The target was a TfoX N-terminal domain-containing protein.

Target sequence: MTDTPQLTDGPEPAEVPDPAGRYQEIAAELAPHGATPAQMFGMPCLKDANGKAFLGLHRGELVCRLGRDTPAFAEALHLPDAHLFDPAGGRPMKDWVCLPAGSAGHWDNFAEAAFRSPR

Starting minibinder sequence: SEIDNFVDFLLEEDDEGYSYNIMKKFMGEYIEEVLKELLKKGKLKRPSSKEEIEKIKKREVGEVWKLYLRKFRERQ

Here is the predicted structure of the unmutated complex.
């Protein structure tokens, strides 16, 4: 753990974002229901009972397989800076929404929606 | 394996299939994480030559591409 000391000021702000910590809390909440942790080239993800990935953490953003025709998908895209998962650039994953850390208060709802999404 | 997970992820979410060049770009986002894991496991030493790093990258792309093609064709 590395502190970033302030030369002139007091303690750090009380609500520093912690995307990895928030993701791990969500993973722990879904584990009893059958979500299993896995890795995709160092990207942590969760698999459902059928072994299919439905959630991941990419560069501090939650990546959710919501399904392009679901209400949850449309709702997720209205969040600030939400966008389709497009790691290759120019080829968005049609069913997957990325939610930036600024929306972490909503991550549990969309992770649950992704877990319950029909396949 | 991580390769299997990644290939299954790609096959599930894209019916049109990936070209080699698009898959290589996709993997670019994950190559740094692969190198970090190899360092942690002692399979990549510091410092490593550019040549050694490029061989590792080429191997990982090749393994993913071979598995992707096999599974994509099996789904046809």
């Amino acid at each position: 753990m590395t502190d970033t000391p302030q030369l002139t000021d007091g303690p750090e702000p009380a609500e520093v974002p912690d995307p990895a910590g928030r993701y791990q809390e969500i993973a722990a909440e879904l584990a009893p229901h059958g979500a299993t942790p896995a890795q995709m080239f160092g990207m942590p993800c969760l698999k459902d009972a059928n072994g299919k990935a439905f959630l991941g953490l990419h560069r501090g953003e939650l990546v959710c397989r919501l399904g392009r025709d679901t209400p949850a998908f449309a709702e997720a895209l209205h969040l600030p800076d939400a966008h389709l998962f497009d790691p290759a650039g120019g080829r968005p994953m049609k069913d997957w929404v990325c939610l930036p850390a600024g929306s972490a208060g909503h991550w549990d709802n969309f992770a649950e929606a992704a877990f319950r999404s029909p396949r | 394996s991580e390769i299997d997970n990644f290939v299954d992820f790609l096959l599930e979410e894209d019916d049109e299939g990936y070209s080699y060049n698009i898959m290589k770009k996709f993997m670019g986002e994950y190559i740094e994480e692969v190198l970090k894991e190899l360092l942690k496991k002692g399979k990549l030493k510091r410092p490593s030559s550019k040549e050694e790093i490029e061989k590792i990258k080429k191997r990982e792309v090749g393994e993913v591409w071979k598995l992707y093609l096999r599974k994509f064709r099996e789904r046809q």

All structures and binding effects described here were predicted by computation, and none was measured experimentally.

The first trial changed the binder from D to Y at position 14 and V to I at position 34, giving a weaker predicted binder than the start. Loop residue D14 had formed a salt bridge with target R91, whereas V34 had no stable contact. The variant could not be placed reliably, but losing that charge pair was a plausible cause.

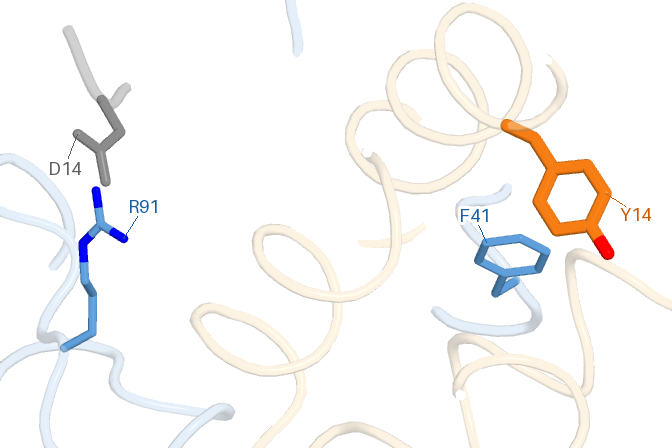
D to Y at position 14, overlaid on the earlier pose, with the old side chain gray, the new one orange and target F41 and R91 blue. Throughout, dashed lines are the polar contacts of just the one model drawn; the text counts only contacts that most of the models share.

The predicted outcome of E to L at position 13 with E to Q at position 60 was a loss of binding. E13, in the binder's first helix, had rested against target M93 and W96 and hydrogen-bonded to the latter; E60 made no lasting contact. Leucine's side chain cannot form that bond, although the variant's pose was too uncertain to confirm this explanation.

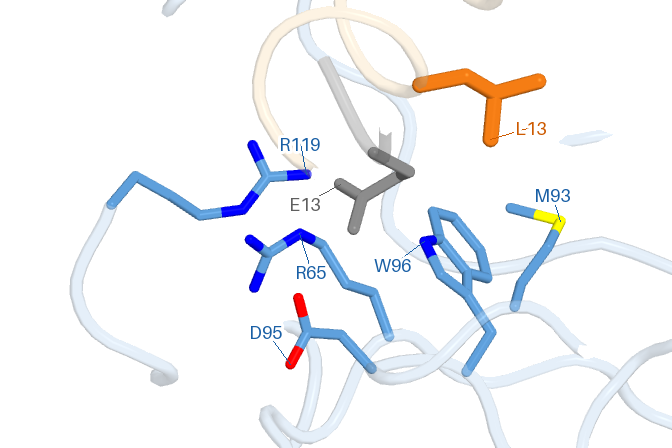
E to L at position 13, near target M93, D95 and W96.

Once E to D at position 12 and D to T at position 14 were introduced, the modelled interaction weakened. The original acids had paired with target K52 and R91, respectively. Shortening one and neutralizing the other may have disrupted both pairs, but no dependable pose emerged.

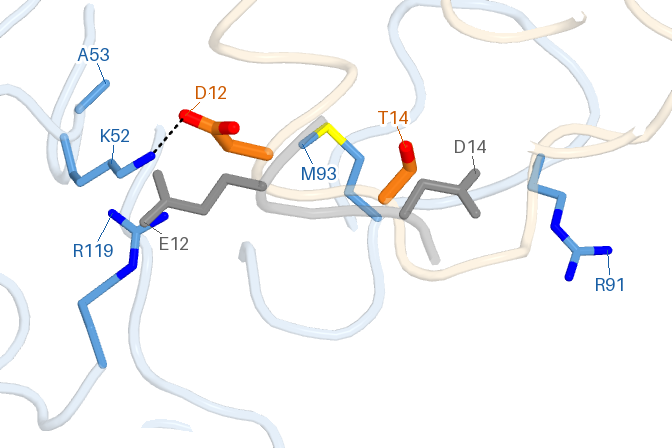
E to D at position 12 and D to T at position 14, near target K52 and R91.

With F to Y at position 6 and E to G at position 12, the predicted complex was about as tight as before. Y6 kept an aromatic ring against target M40 and F41. Glycine gave up the salt bridge to target K52, suggesting that this pair was dispensable or its loss offset. The start remained the incumbent.

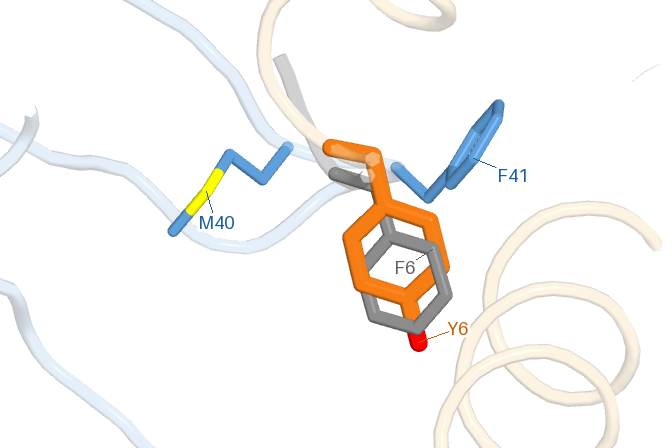
F to Y at position 6, beside target M40 and F41.

In the variant with Y to K at position 18 and K to I at position 25, the predicted interaction was greatly strengthened. Both positions lay in the second helix and had only grazed the target. K18 now lay along target R91 and hydrogen-bonded to the backbone of P92, as suits a long, flexible chain ending in a donor. I25 made nonpolar contact with target A88, and binder I22 met target M93. This variant became the incumbent.

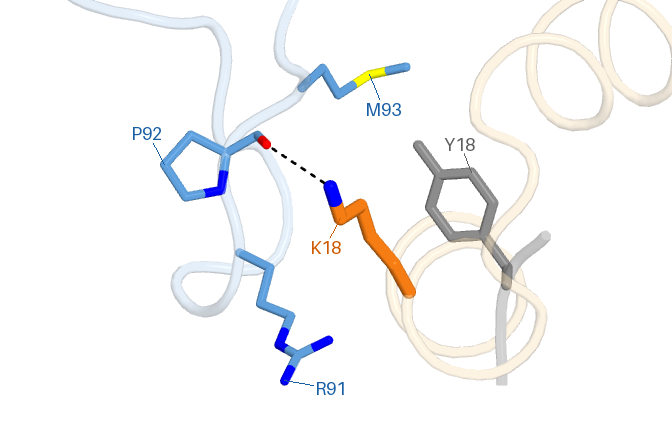
Y to K at position 18, near target R91, P92 and M93, with the old binder overlaid on the new pose.

Set against that incumbent, the variant with M to F at position 27 and R to L at position 75 was a far weaker predicted binder. M27 had leaned on target F41, while R75 had no regular contact. A rigid ring may not have fitted where flexible methionine did, though the variant's placement was unresolved.

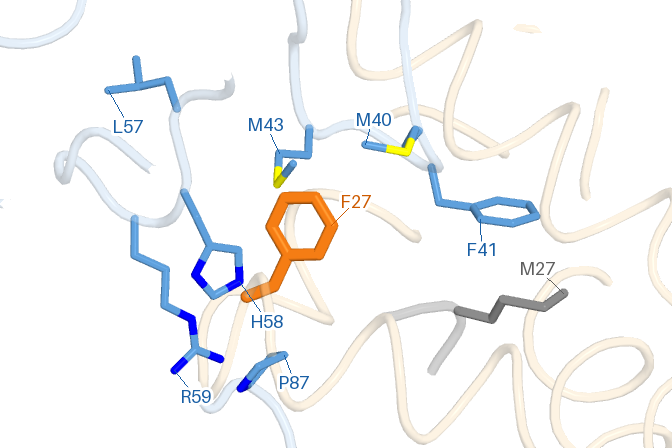
M to F at position 27, overlaid on the earlier pose near target F41, M43 and H58.

The computed outcome of N to K at position 5 with K to F at position 18 was a large loss. N5 had hydrogen-bonded to target K47 and the backbone of Q39, so lysine there risked charge repulsion. Phenylalanine could not replace the bond from binder K18 to target P92. Either could have contributed, and no reliable pose distinguished them.

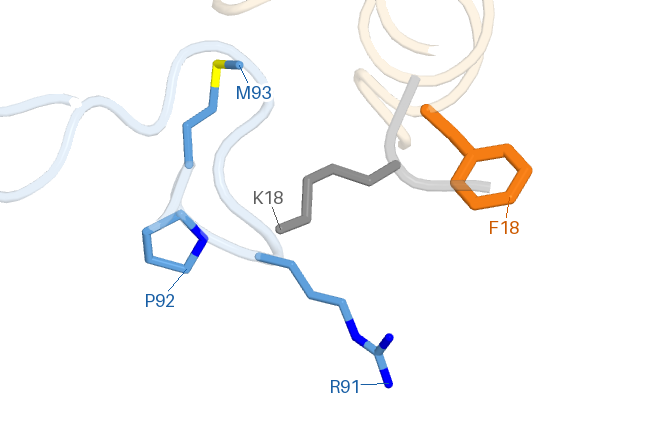
K to F at position 18, overlaid on the earlier pose near target R91, P92 and M93.

Once M to I at position 27 was introduced, the modelled interaction persisted essentially unaltered. Isoleucine still touched target F41, although binder I3 no longer did. The site apparently accepted either aliphatic side chain, and the incumbent kept M27.

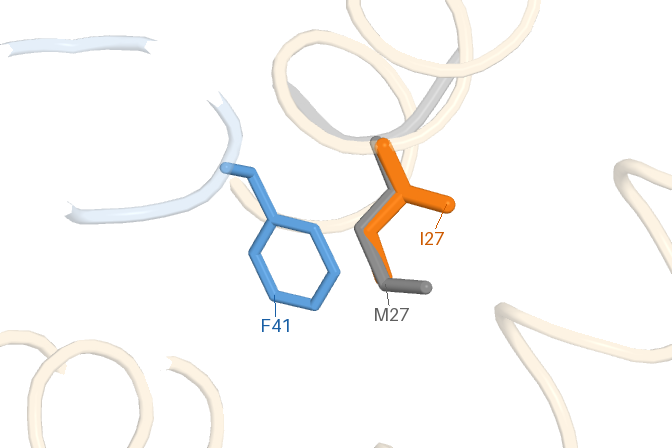
M to I at position 27, beside target F41.

When N to H at position 5 and I to W at position 25 were introduced, the predicted complex was far weaker. H5 kept the hydrogen bond to target K47 but lost that to the Q39 backbone. W25 spread across target H58, R59, P87 and A88, while contacts elsewhere lapsed, including the salt bridge from binder D15 to target R91. The wider footprint may have come at the expense of overall fit, but neither substitution was tested alone.

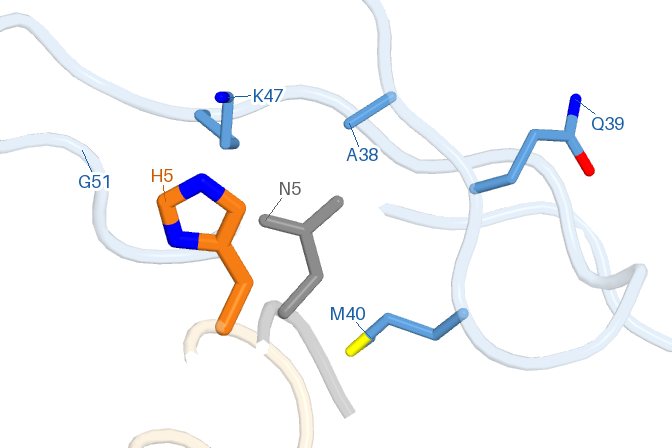
N to H at position 5, near target Q39, M40 and K47.

In the variant with D to Q at position 15, the predicted interaction was weakened. This loop residue lost its salt bridge to target R91 and only brushed target R68, K94 and D95. Binder F9 also left target F85. New contacts from binder E12 and E13 apparently did not compensate.

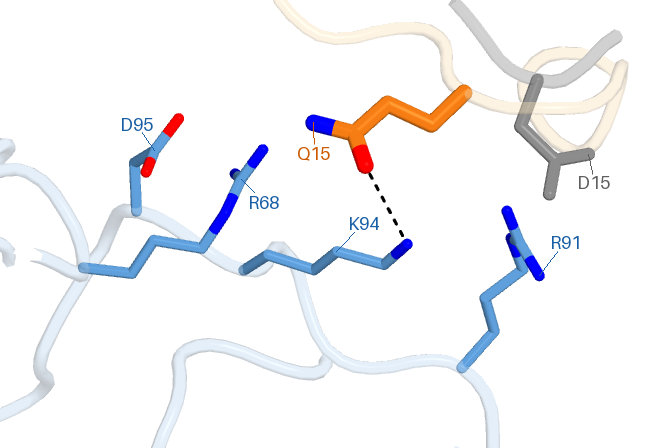
D to Q at position 15, with target R68, R91, K94 and D95.

The variant with N to E at position 21 was a stronger predicted binder than the incumbent and replaced it. N21, in the second helix, had scarcely reached target A88, whereas E21 lay against target R91. An acid plausibly suited that positive neighbour, although E21 formed no salt bridge and the one from binder D15 disappeared. Binder E13 also gained a hydrogen bond to the backbone of target K94.

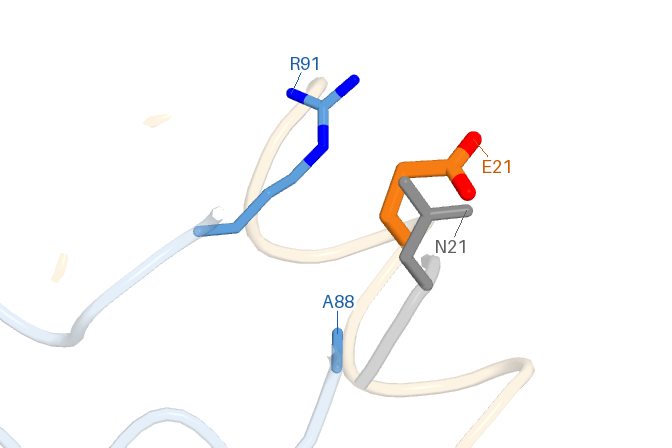
N to E at position 21, near target A88 and R91.

The predicted outcome of I to K at position 25 was no appreciable change, and I25 stayed. The restored lysine also rested on target A88, presumably through its hydrocarbon stem. This suggested that K18 had supplied most of the gain when positions 18 and 25 changed together.

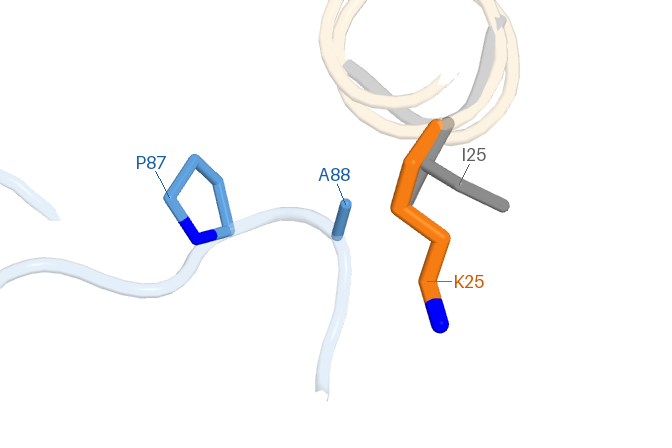
I to K at position 25, beside target P87 and A88.

Once F to I at position 6 was introduced, the modelled interaction weakened. I6 still met target M40 and F41, but binder E2, I3 and N5 lost contacts with target G42, F41 and M40, respectively. The smaller, branched side chain seemed to seat the first helix less well than a ring.

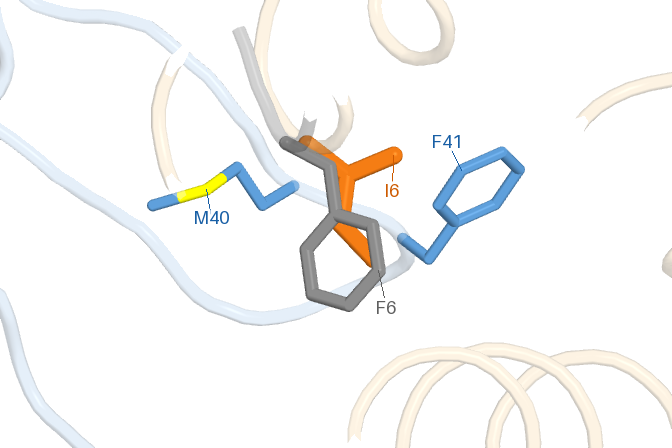
F to I at position 6, beside target M40 and F41.

When I to A at position 3 and F to M at position 26 were introduced, the predicted complex was tighter, and both were carried forward. A3 largely withdrew from target F41. F26 had touched target F41, M43, H58 and P87, whereas M26 settled against F85 and P87. Binder V64, in the third helix, regained contact with target F41. Less bulk may have let the helices fit better, though the credit could not be divided.

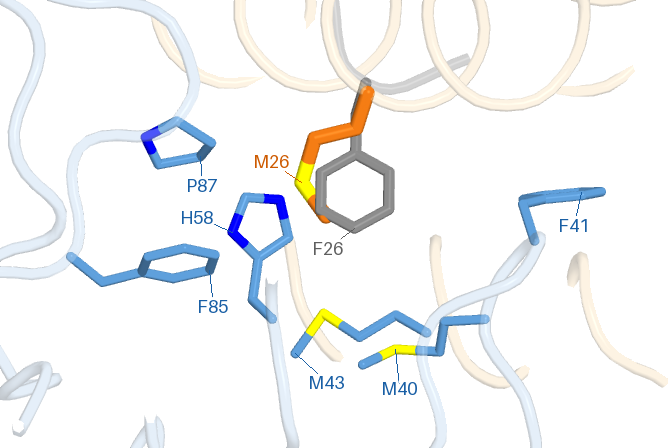
F to M at position 26, among target F41, M43, H58, F85 and P87.

In the variant with F to A at position 6, the computed interaction was weakened. Alanine remained against target M40 and F41; binder M23 and M26 gained contact with F41 as binder E2 lost it. A methyl group probably covered this nonpolar patch too sparsely.

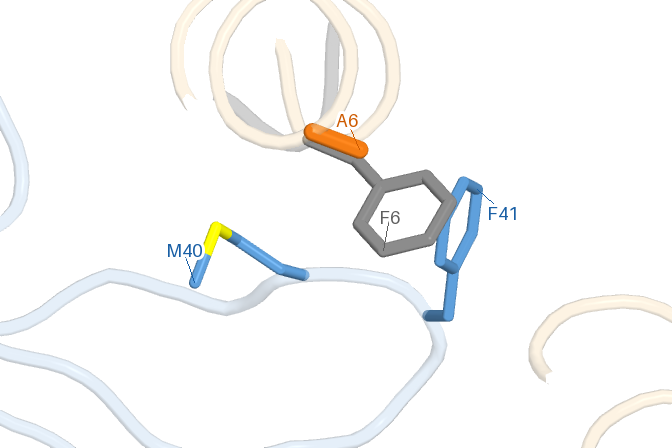
F to A at position 6, beside target M40 and F41.

The variant with F to I at position 9 and Y to Q at position 30 was a weaker predicted binder than the incumbent. F9 had spanned target M40, F85, M93 and W96; isoleucine picked up target A53 but missed F85 and M93. Q30 retained tyrosine's contacts with target F41 and G42, which pointed tentatively to position 9 as the cause.

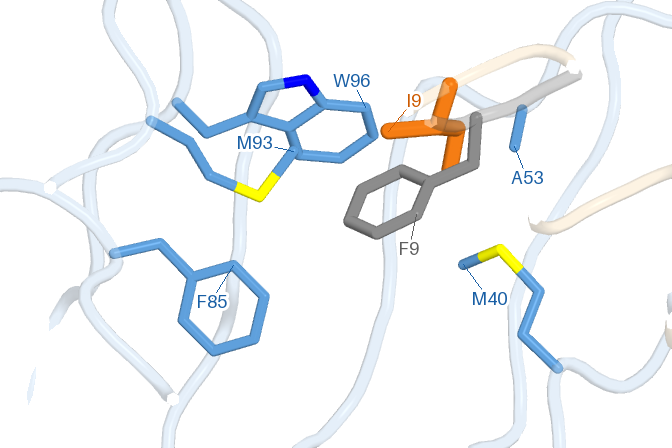
F to I at position 9, among target M40, A53, F85, M93 and W96.

The predicted outcome of F to D at position 9 with Y to R at position 30 was a large loss of binding, with no trustworthy pose. Both substitutions put charges where aromatic rings had met nonpolar surface. Burying aspartate there would probably be costly, although its effect was not isolated.

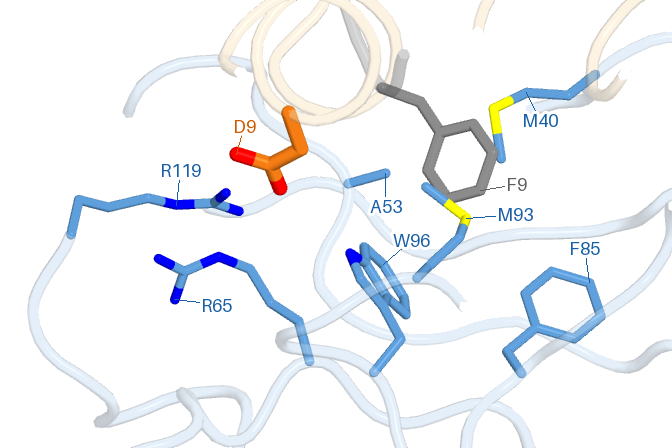
F to D at position 9, overlaid on the earlier pose among target M40, F85, M93 and W96.

The best design overall, predicted to bind far better than the start, carried I to A at position 3, Y to K at position 18, N to E at position 21, K to I at position 25 and F to M at position 26. Its interface was modelled with confidence.

Final sequence: SEADNFVDFLLEEDDEGKSYEIMKIMMGEYIEEVLKELLKKGKLKRPSSKEEIEKIKKREVGEVWKLYLRKFRERQ

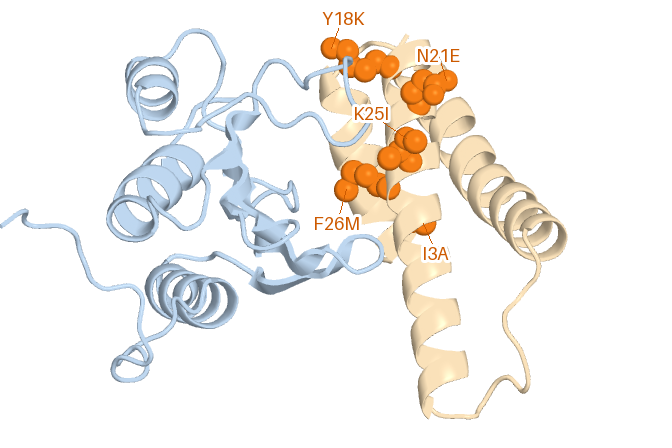
The final complex, with the target pale blue, the binder pale orange and side chains that differ from the start as orange spheres.

The predictions favored a nonpolar core built on aromatic residues in the binder's first helix: phenylalanine, or apparently tyrosine, at position 6 against target M40 and F41, and phenylalanine at position 9 among target M40, F85, M93 and W96. In the second helix they favored methionine at position 26, together with a small residue at position 3, and accepted methionine or isoleucine at 27 and isoleucine or lysine at 25. Binder Y30 and V64 added to the packing around target F41.

Around that core, they favored specific polar partners: binder N5 for target Q39 and K47, E13 for the target K94 backbone, K18 for the target P92 backbone, and acidic residues near target R91. Predicted binding fell with smaller side chains at position 6 or the removal of a loop acid. It fell most in paired substitutions that put charges at positions 9 and 30, or bulky rings at 18, 25 or 27.